The target was a PTS sugar transporter subunit IIA from Desulfomicrobiaceae, possibly a single domain of it: MQFSEFLHPSHVLPELSARTKTEVLAELVRPVIPLFPSVSPEAVVQILLERERLGSTAIGDGIAIPHGNVDGLDHIAVVVGRSTQGVEFDSVDHKPVHIITLVLAPAGGAGMHLKVLASLARLLRDVNFRQSFLSAPPSQLFELMTSYPLA

The starting design was a 66-residue minibinder: MEEELKKLLKKIFKPFDPNYEEYAEFVLEEYKEKGKLEKLLEVINKARKKYSNPYQIYFELVVNAD

The two are predicted to dock like this:
């Protein structure tokens, strides 16, 4: 699966300003607000926070993959954010996260969002990808996400 | 064997996600499609020794299906 089907260049945030989980989720939702005009940005953030309360989506190695289902979407939306200074995301290792990838899926889209989450995990757990992504100029981040070979 | 693996996966994911049945089914189908169903139990046991967080276990399982 190629992320070019789900990721628009304007959905890559090369330097997140947020320092906390709630702030970063609000920041990540901003680029995709036009995709769900019938649902407020605040409601989307609450959906994401409710999911986080079941257990943090920080998966280690400075990575979090928050996700949620939003009524009104007709396709999966992905937003990728980088934070040089780090975001407090309730990781079990007590370390900040530096790559946060939001996945929003249509309600009732069984299976597809799990495929997207699996593909992100394969990519983000690759140490060479992470090192490249964290060190790259902002202008190269979209190409790195969409051109990196995936199985 | 398949039914017992499904029950085990559901048990692992249930405390973490209300969609635990979807997670269990997705993992099971990934291993079936790749002809690795006979290895799934071994990978589950290894992942549970390495991680206590079910979300991390899920991702470990999907990475090792390849």
């Amino acid at each position: 699966m190629q992320f070019s089907e789900f990721l628009h260049p304007s959905h890559v945030l090369p330097e997140l300003s947020a320092r906390t989980k709630t702030e970063v989720l609000a920041e990540l939702v901003r680029p995709v607000i036009p995709l769900f005009p019938s649902v407020s940005p605040e409601a989307v953030v609450q959906i994401l926070l409710e999911r986080e309360r079941l257990g943090s989506t920080a998966i280690g190695d400075g990575i979090a993959i928050p996700h949620g289902n939003v009524d009104g979407l007709d396709h999966i939306a992905v937003v990728v954010g980088r934070s040089t200074q780090g975001v407090e995301f309730d990781s079990v290792d007590h370390k900040p996260v530096h790559i946060i990838t939001l996945v929003l899926a249509p309600a009732g889209g069984a299976g597809m969002h799990l495929k997207v989450l699996a593909s992100l995990a394969r990519l983000l757990r690759d140490v060479n990808f992470r090192q490249s992504f964290l060190s790259a100029p902002p202008s190269q981040l979209f190409e790195l996400m969409t051109s990196y070979p995936l199985a | 064997m398949e039914e017992e693996l499904k029950k085990l996966l559901k048990k692992i994911f249930k405390p973490f996600d209300p969609n635990y049945e979807e997670y269990a089914e997705f993992v099971l189908e990934e291993y079936k499609e790749k002809g690795k169903l006979e290895k799934l139990l071994e990978v589950i046991n290894k992942a549970r020794k390495k991680y206590s967080n079910p979300y991390q276990i899920y991702f470990e399982l999907v990475v090792n299906a390849d």

The site combined a helical stretch of the target, running from Leu114 to Arg125, with a neighboring patch around Arg51, Thr57, Ile59 and His67. The binder faced it mainly with its second and fourth helices and the loop before the second. Each variant was built on the best design so far, the incumbent, and compared with it. None of these binders was made or tested: all structures and outcomes were computed.

## Variant 1

Y55S+V62F+V63M altered the binder's fourth helix. Tyr55 had lain against target Thr57 and His67, hydrogen-bonding to His67 and the Ile65 backbone, while Val62 and Val63 touched target Ala118 and Arg122, respectively. With these mutations, predicted binding went down. No reliable pose emerged, so the cause was uncertain, though losing a ring and crowding Ala118 were both plausible.

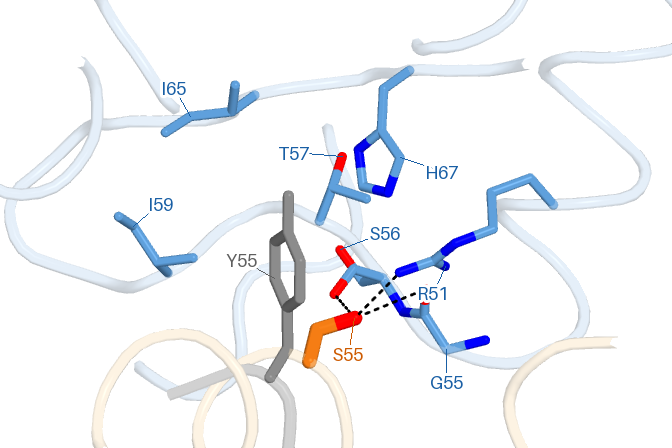
Y55S near target Thr57, Ile65 and His67, with the old side chain in gray, the new one in orange and target residues in blue. The close-ups each come from a single predicted structure, whose polar contacts are dashed; a bond that most other predictions lack is treated as absent in the text.

## Variant 2

In F16L+N19E+Y55F+D66N, Tyr55 changed along with Phe16, which had touched target Arg51 and Gly55, Asn19, which had no steady partner, and Asp66, which paired with target Arg122. The modelled complex was much tighter, and this variant became the incumbent.

Phe55 packed against target Arg51, Leu54, Gly55, Thr57 and His67, perhaps settling more easily without a hydroxyl to satisfy. Leu16 met target Leu54, Glu19 took over the salt bridge to target Arg51 from binder Asp17, and Asn66 still touched target Arg122. No single mutation could be credited.

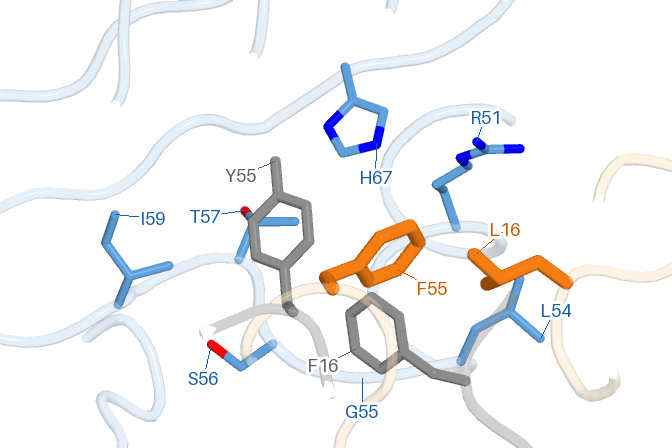
Y55F and F16L beside target Arg51, Leu54, Thr57 and His67.

## Variant 3

K11E+S52K+Y58F changed two binder residues without steady target contacts, plus Tyr58, which packed on target Leu114 and hydrogen-bonded to its backbone. Applied to the incumbent, the set was about neutral for predicted binding and was not kept. Phe58 retained the packing, and binder Glu22 gained contacts with target Gly111 and Leu114. The hydroxyl seemed dispensable, unless those gains masked its loss.

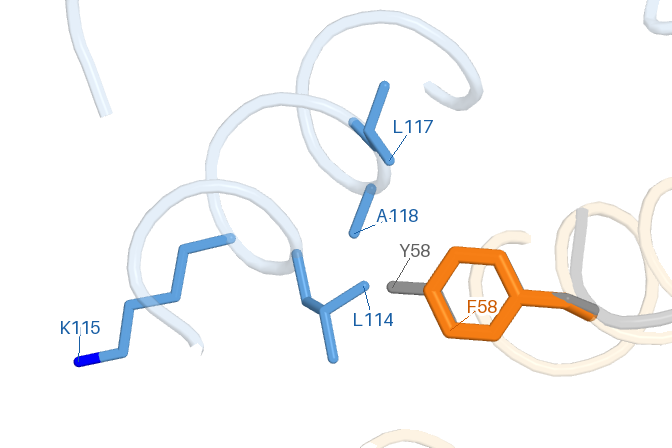
Y58F near target Leu114, Leu117 and Ala118.

## Variant 4

L16I+E30M+P54A+F55M replaced the binder's Phe55 ring, Leu16 and Pro54, which respectively packed on and grazed target Leu54, and Glu30, which paired with target Arg122. In the model, this combination appeared strongly unfavorable to binding. Ile16 and Met30 only brushed the target, Ala54 had no steady contact, and Met55 touched target Ile59 and His67. Glu19 also lost its salt bridge. Reduced packing and lost charge pairs probably both contributed.

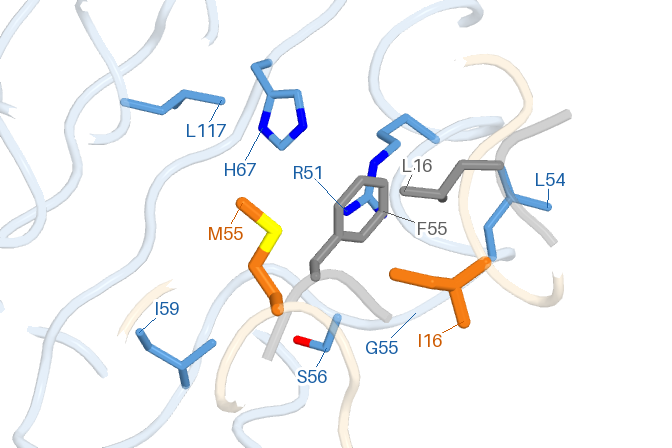
F55M and L16I near target Arg51, Leu54, Ile59 and His67.

## Variant 5

L16F+Y58F+V63I changed binder residues resting on target Leu54, on Leu114, and on Ala121 and Arg122, respectively. Binding was expected to be much weaker than the incumbent's. Ile63 additionally reached target Arg125, but Phe58 hardly met Leu114, and Phe16 shifted onto target Arg51, which lost its bonds to binder Glu19 and Tyr23. Since Y58F had been tolerated earlier, the other mutations were likelier causes.

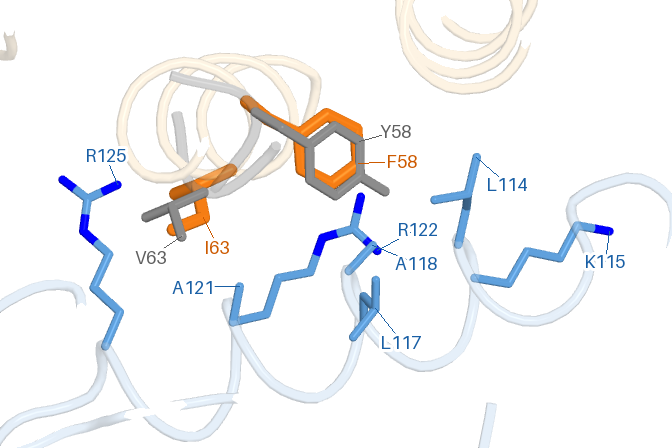
V63I and Y58F along target Leu114, Ala121, Arg122 and Arg125.

## Variant 6

F26W+V62Y+N66D involved binder Phe26, which covered target Leu114, Lys115 and Ala118, Val62, which also touched Ala118, and Asn66, beside target Arg122. Predicted binding fell sharply, and the binder could not be placed with confidence. As in variant 1, an aromatic had replaced Val62, hinting at limited room over target Ala118.

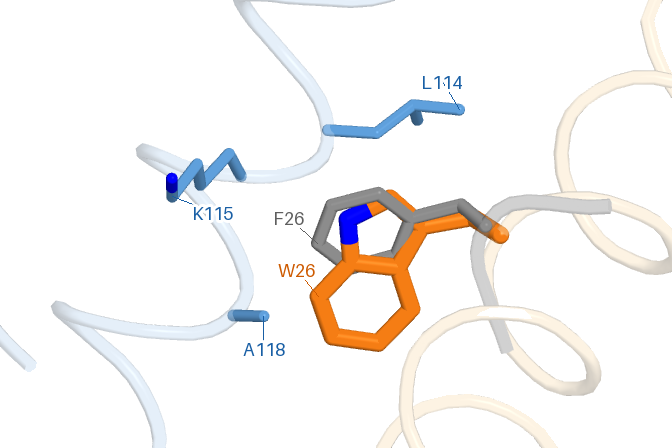
F26W beside target Leu114, Lys115 and Ala118.

## Variant 7

E19H+E22L+F55V+E60K replaced the binder's Phe55 and three glutamates. Glu19 had paired with target Arg51 and Glu60 with target Arg125, while Glu22 skimmed target Ala110, Gly111 and Leu114. The computed complex was much weaker. Leu22 packed on Ala110, but His19 and Lys60 found no steady partners, and Val55 only grazed the ring's former patch. Valine was probably too short, and lysine poorly suited to facing an arginine.

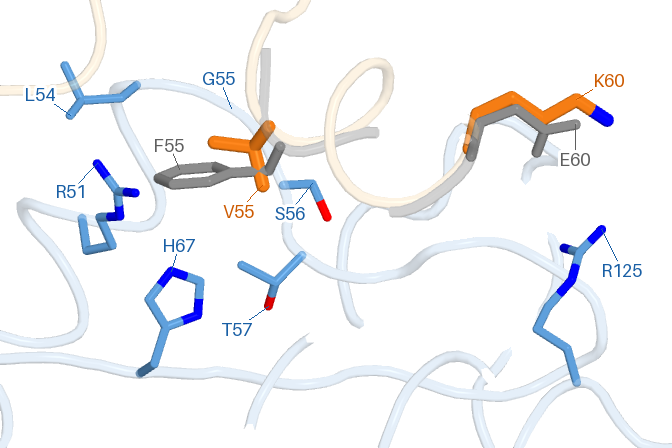
F55V and E60K with target Arg51, Thr57, His67 and Arg125.

## Variant 8

E22K+F26K+F55Y+F59T changed the lightly engaged binder Glu22 and three phenylalanines: Phe26 over target Leu114, Phe55 over target Thr57 and His67, and Phe59 against target Ile59, Ile65, Leu117 and Ala121. The set was predicted to strongly disfavor binding. No dependable pose was found, but stripping two rings from a hydrophobic surface and adding lysines near target Lys115 offered a plausible explanation.

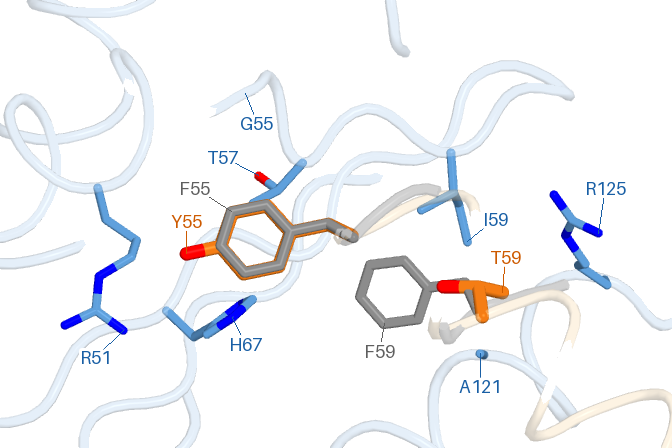
F55Y and F59T near target Thr57, Ile59, His67 and Ala121.

## Variant 9

L16F+E19N+F55Y restored three starting residues, replacing the binder side chains that contacted target Arg51 and Leu54. This looked highly unfavorable to modelled binding. Tyr55 hydrogen-bonded to Arg51 and kept target Thr57 and His67, but Phe16 and Asn19 made only glancing contacts. The result suggested that these three positions together, more than D66N, lay behind variant 2's gain.

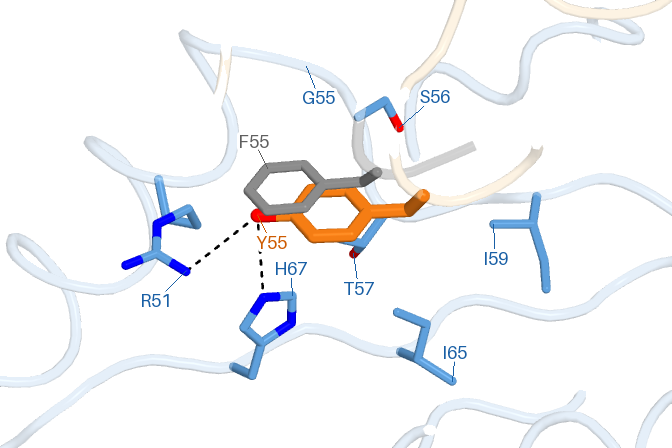
F55Y among target Arg51, Thr57 and His67.

## Variant 10

E22D+Y58F+N64E altered binder Glu22, which skimmed target Ala110, Gly111 and Leu114, Tyr58, which contacted Leu114, and Asn64, which had no steady partner. Expected binding was on par with that of the incumbent, which stayed. Asp22 touched Gly111, Phe58 still packed on Leu114, and Glu64 remained unengaged. The hydrogen bond from Tyr58 again seemed expendable.

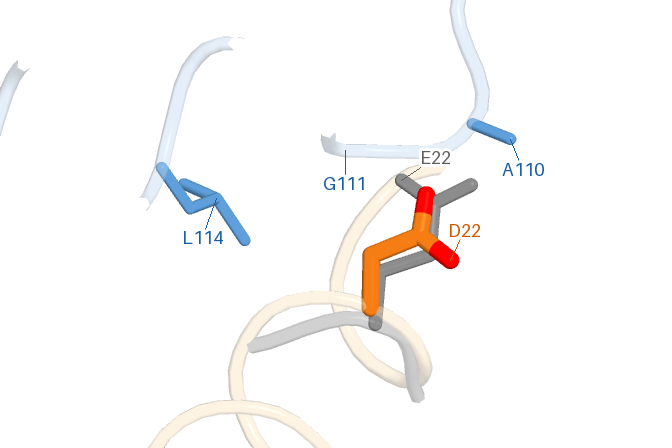
E22D beside target Ala110, Gly111 and Leu114.

## Variant 11

E22D+Y23W+Y58F repeated two of those mutations and replaced binder Tyr23, which had hydrogen-bonded to target Arg51 and packed on target Leu114. Predicted binding went up, making this the new incumbent.

Trp23 spanned target His67, Leu114 and Leu117, while Asp22 touched target Ala110 and Phe58 stayed on Leu114. The broad indole probably covered more hydrophobic surface than tyrosine had. Variant 10 pointed to Y23W as the main contributor, although that comparison also involved N64E.

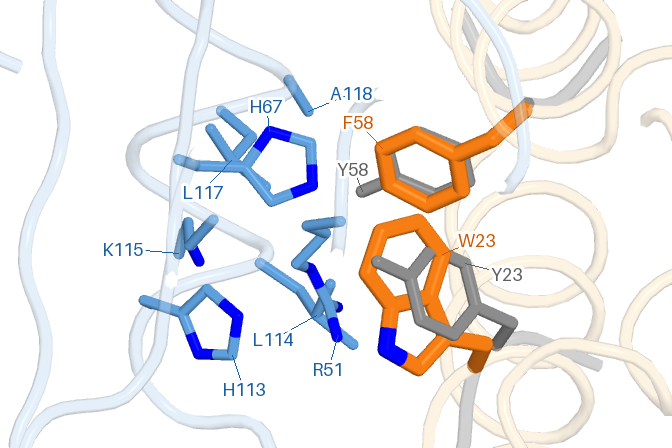
Y23W and Y58F around target His67, Leu114 and Leu117.

## Variant 12

E19F+F26Y+K34R changed binder Glu19, bonded to target Arg51 and Asn69, Phe26, over target Leu114, Lys115 and Ala118, and Lys34, close to the like-charged target Arg122. The predicted complex was far weaker. Tyr26 kept the same partners and Arg34 the same charge conflict. Phe19 instead touched target Gly108, and Trp23 lost target His67, suggesting that the trouble lay near position 19.

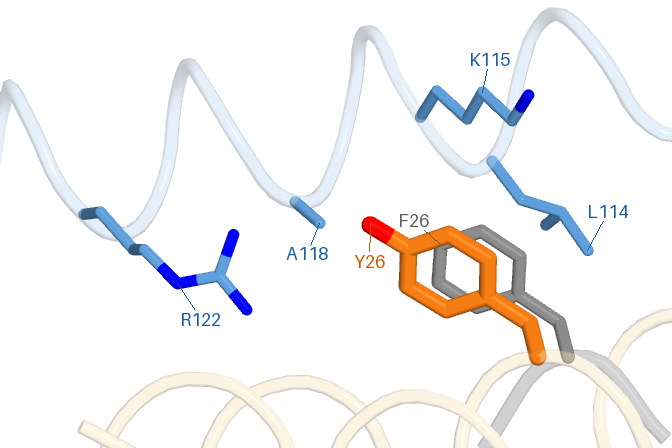
F26Y near target Leu114, Lys115, Ala118 and Arg122.

## Variant 13

E30M+F59L+E60M replaced the binder glutamates paired with target Arg122 and Arg125, and Phe59, which lay on target Ile59, Ile65 and Ala121. These mutations strongly disfavored computed binding. Neither methionine held a steady contact, and Leu59 lost Ile65. Hydrophobic side chains apparently could not stand in for the salt bridges, though the smaller residue at 59 may have shared the blame.

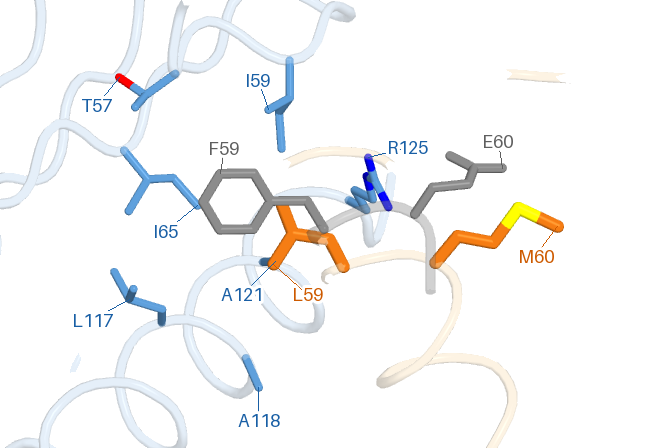
F59L and E60M near target Ile59, Ile65, Ala121 and Arg125.

## Variant 14

L16F+D22E+W23Y reverted binder Leu16, by then only grazing target Leu54, Asp22, on target Ala110, and Trp23, across target His67, Leu114 and Leu117. The model found this very unfavorable to binding. Tyr23 hydrogen-bonded to His67 but missed Leu117, and Glu22 added target Gly111. Phe16 again moved onto target Arg51, which switched from binder Glu19 to Asp17. Both that rearrangement and the loss of the indole were plausible causes.

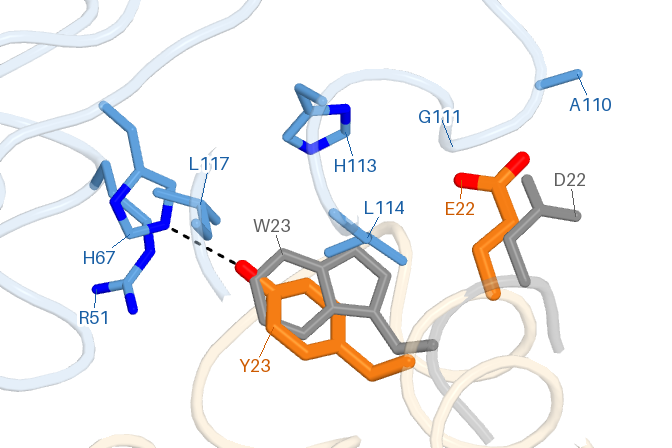
W23Y and D22E with target His67, Ala110, Leu114 and Leu117.

## Variant 15

D22N+N53F+F55L changed binder Asp22, on target Ala110, Phe55, spread from target Arg51 to His67, and Asn53, which touched target Gly55 and hydrogen-bonded to the Ser56 backbone. Expected binding was well below the incumbent's. Asn22 made only faint contact, Phe53 turned to target Val92, and Leu55 touched target Thr57 and Ile59. The binder had probably lost both a polar anchor and a flat packing surface.

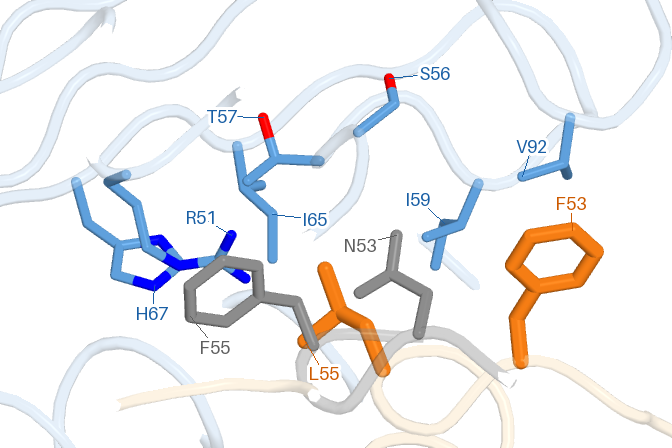
F55L and N53F near target Ser56, Thr57, Ile59 and Val92.

## Variant 16

I12A+L37G+A47L affected the binder's first and third helices, at positions with no steady target contact. Predicted binding rose, and the variant became the incumbent.

The new residues did not engage the target either. Elsewhere, Leu16 gained packing on target Arg51 and Leu54, Phe55 exchanged those partners for target Ile65, and Glu19 lost its salt bridge. Repacking within the binder may have adjusted its fit, but the contacts did not explain the gain.

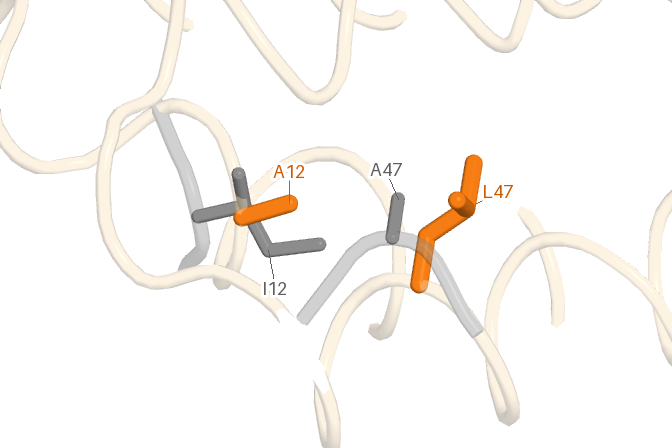
I12A and A47L, with no target residue close enough to be drawn.

## Variant 17

N53L+F59M+A65K replaced binder Asn53, bonded to the target Ser56 backbone, Phe59, against target Ile59, Ile63, Ala121 and Arg125, and Ala65, which grazed target Arg122. The modelled complex was much weaker, so the incumbent stayed. Leu53 touched target Gly55 without the hydrogen bond, Met59 packed on target Ile59, Ile65 and Ala121, and Lys65 brought positive charge near Arg122. The lost bond, lost ring and added repulsion could each have contributed.

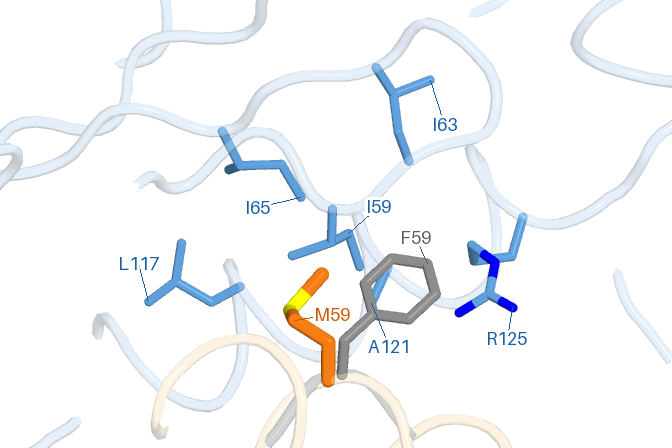
F59M among target Ile59, Ile63, Ile65, Ala121 and Arg125.

## The final design and the target's preferences

The best design was variant 16, which carried forward the mutations of variants 2 and 11: MEEELKKLLKKAFKPLDPEYEDWAEFVLEEYKEKGKGEKLLEVINKLRKKYSNPFQIFFELVVNAN

Its interface was modelled with confidence, and its predicted binding was far stronger than the starting design's.

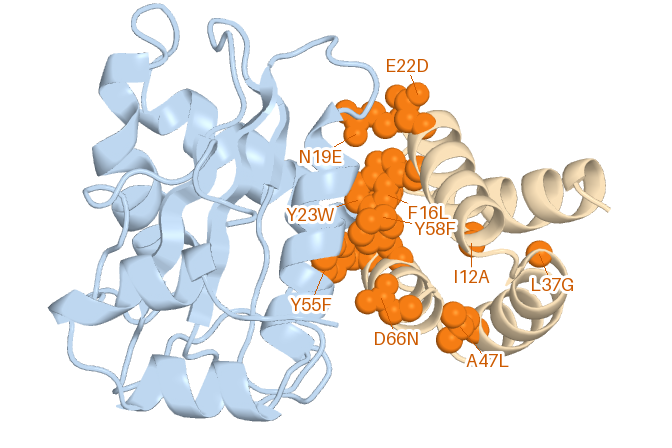
The whole final complex, with the target in pale blue, the binder in pale orange and side chains that differ from the start as orange spheres.

Because mutations came in groups, preferences at single positions remained inferences. The predictions favored an aromatic center: binder Trp23 across target His67, Leu114 and Leu117, Phe26 over target Leu114, Lys115 and Ala118, Phe55 against target Thr57, Ile65 and His67, and Phe59 on target Ile59, Ile63 and Ala121. Position 58 accepted either phenylalanine or tyrosine, while compact valines suited 62 and 63, and leucine suited 16.

Around that center, they favored binder Glu30 and Glu60 opposite target Arg122 and Arg125, and Asn53 against the target Ser56 backbone. Glu19 was also preferred, although it ended with a hydrogen bond to target Asn69 and no salt bridge to Arg51. The predictions argued against non-aromatic residues at binder positions 55 and 59, aromatics at 16 and 62, hydrophobic replacements for the polar anchors, and added positive charge facing the target's arginines.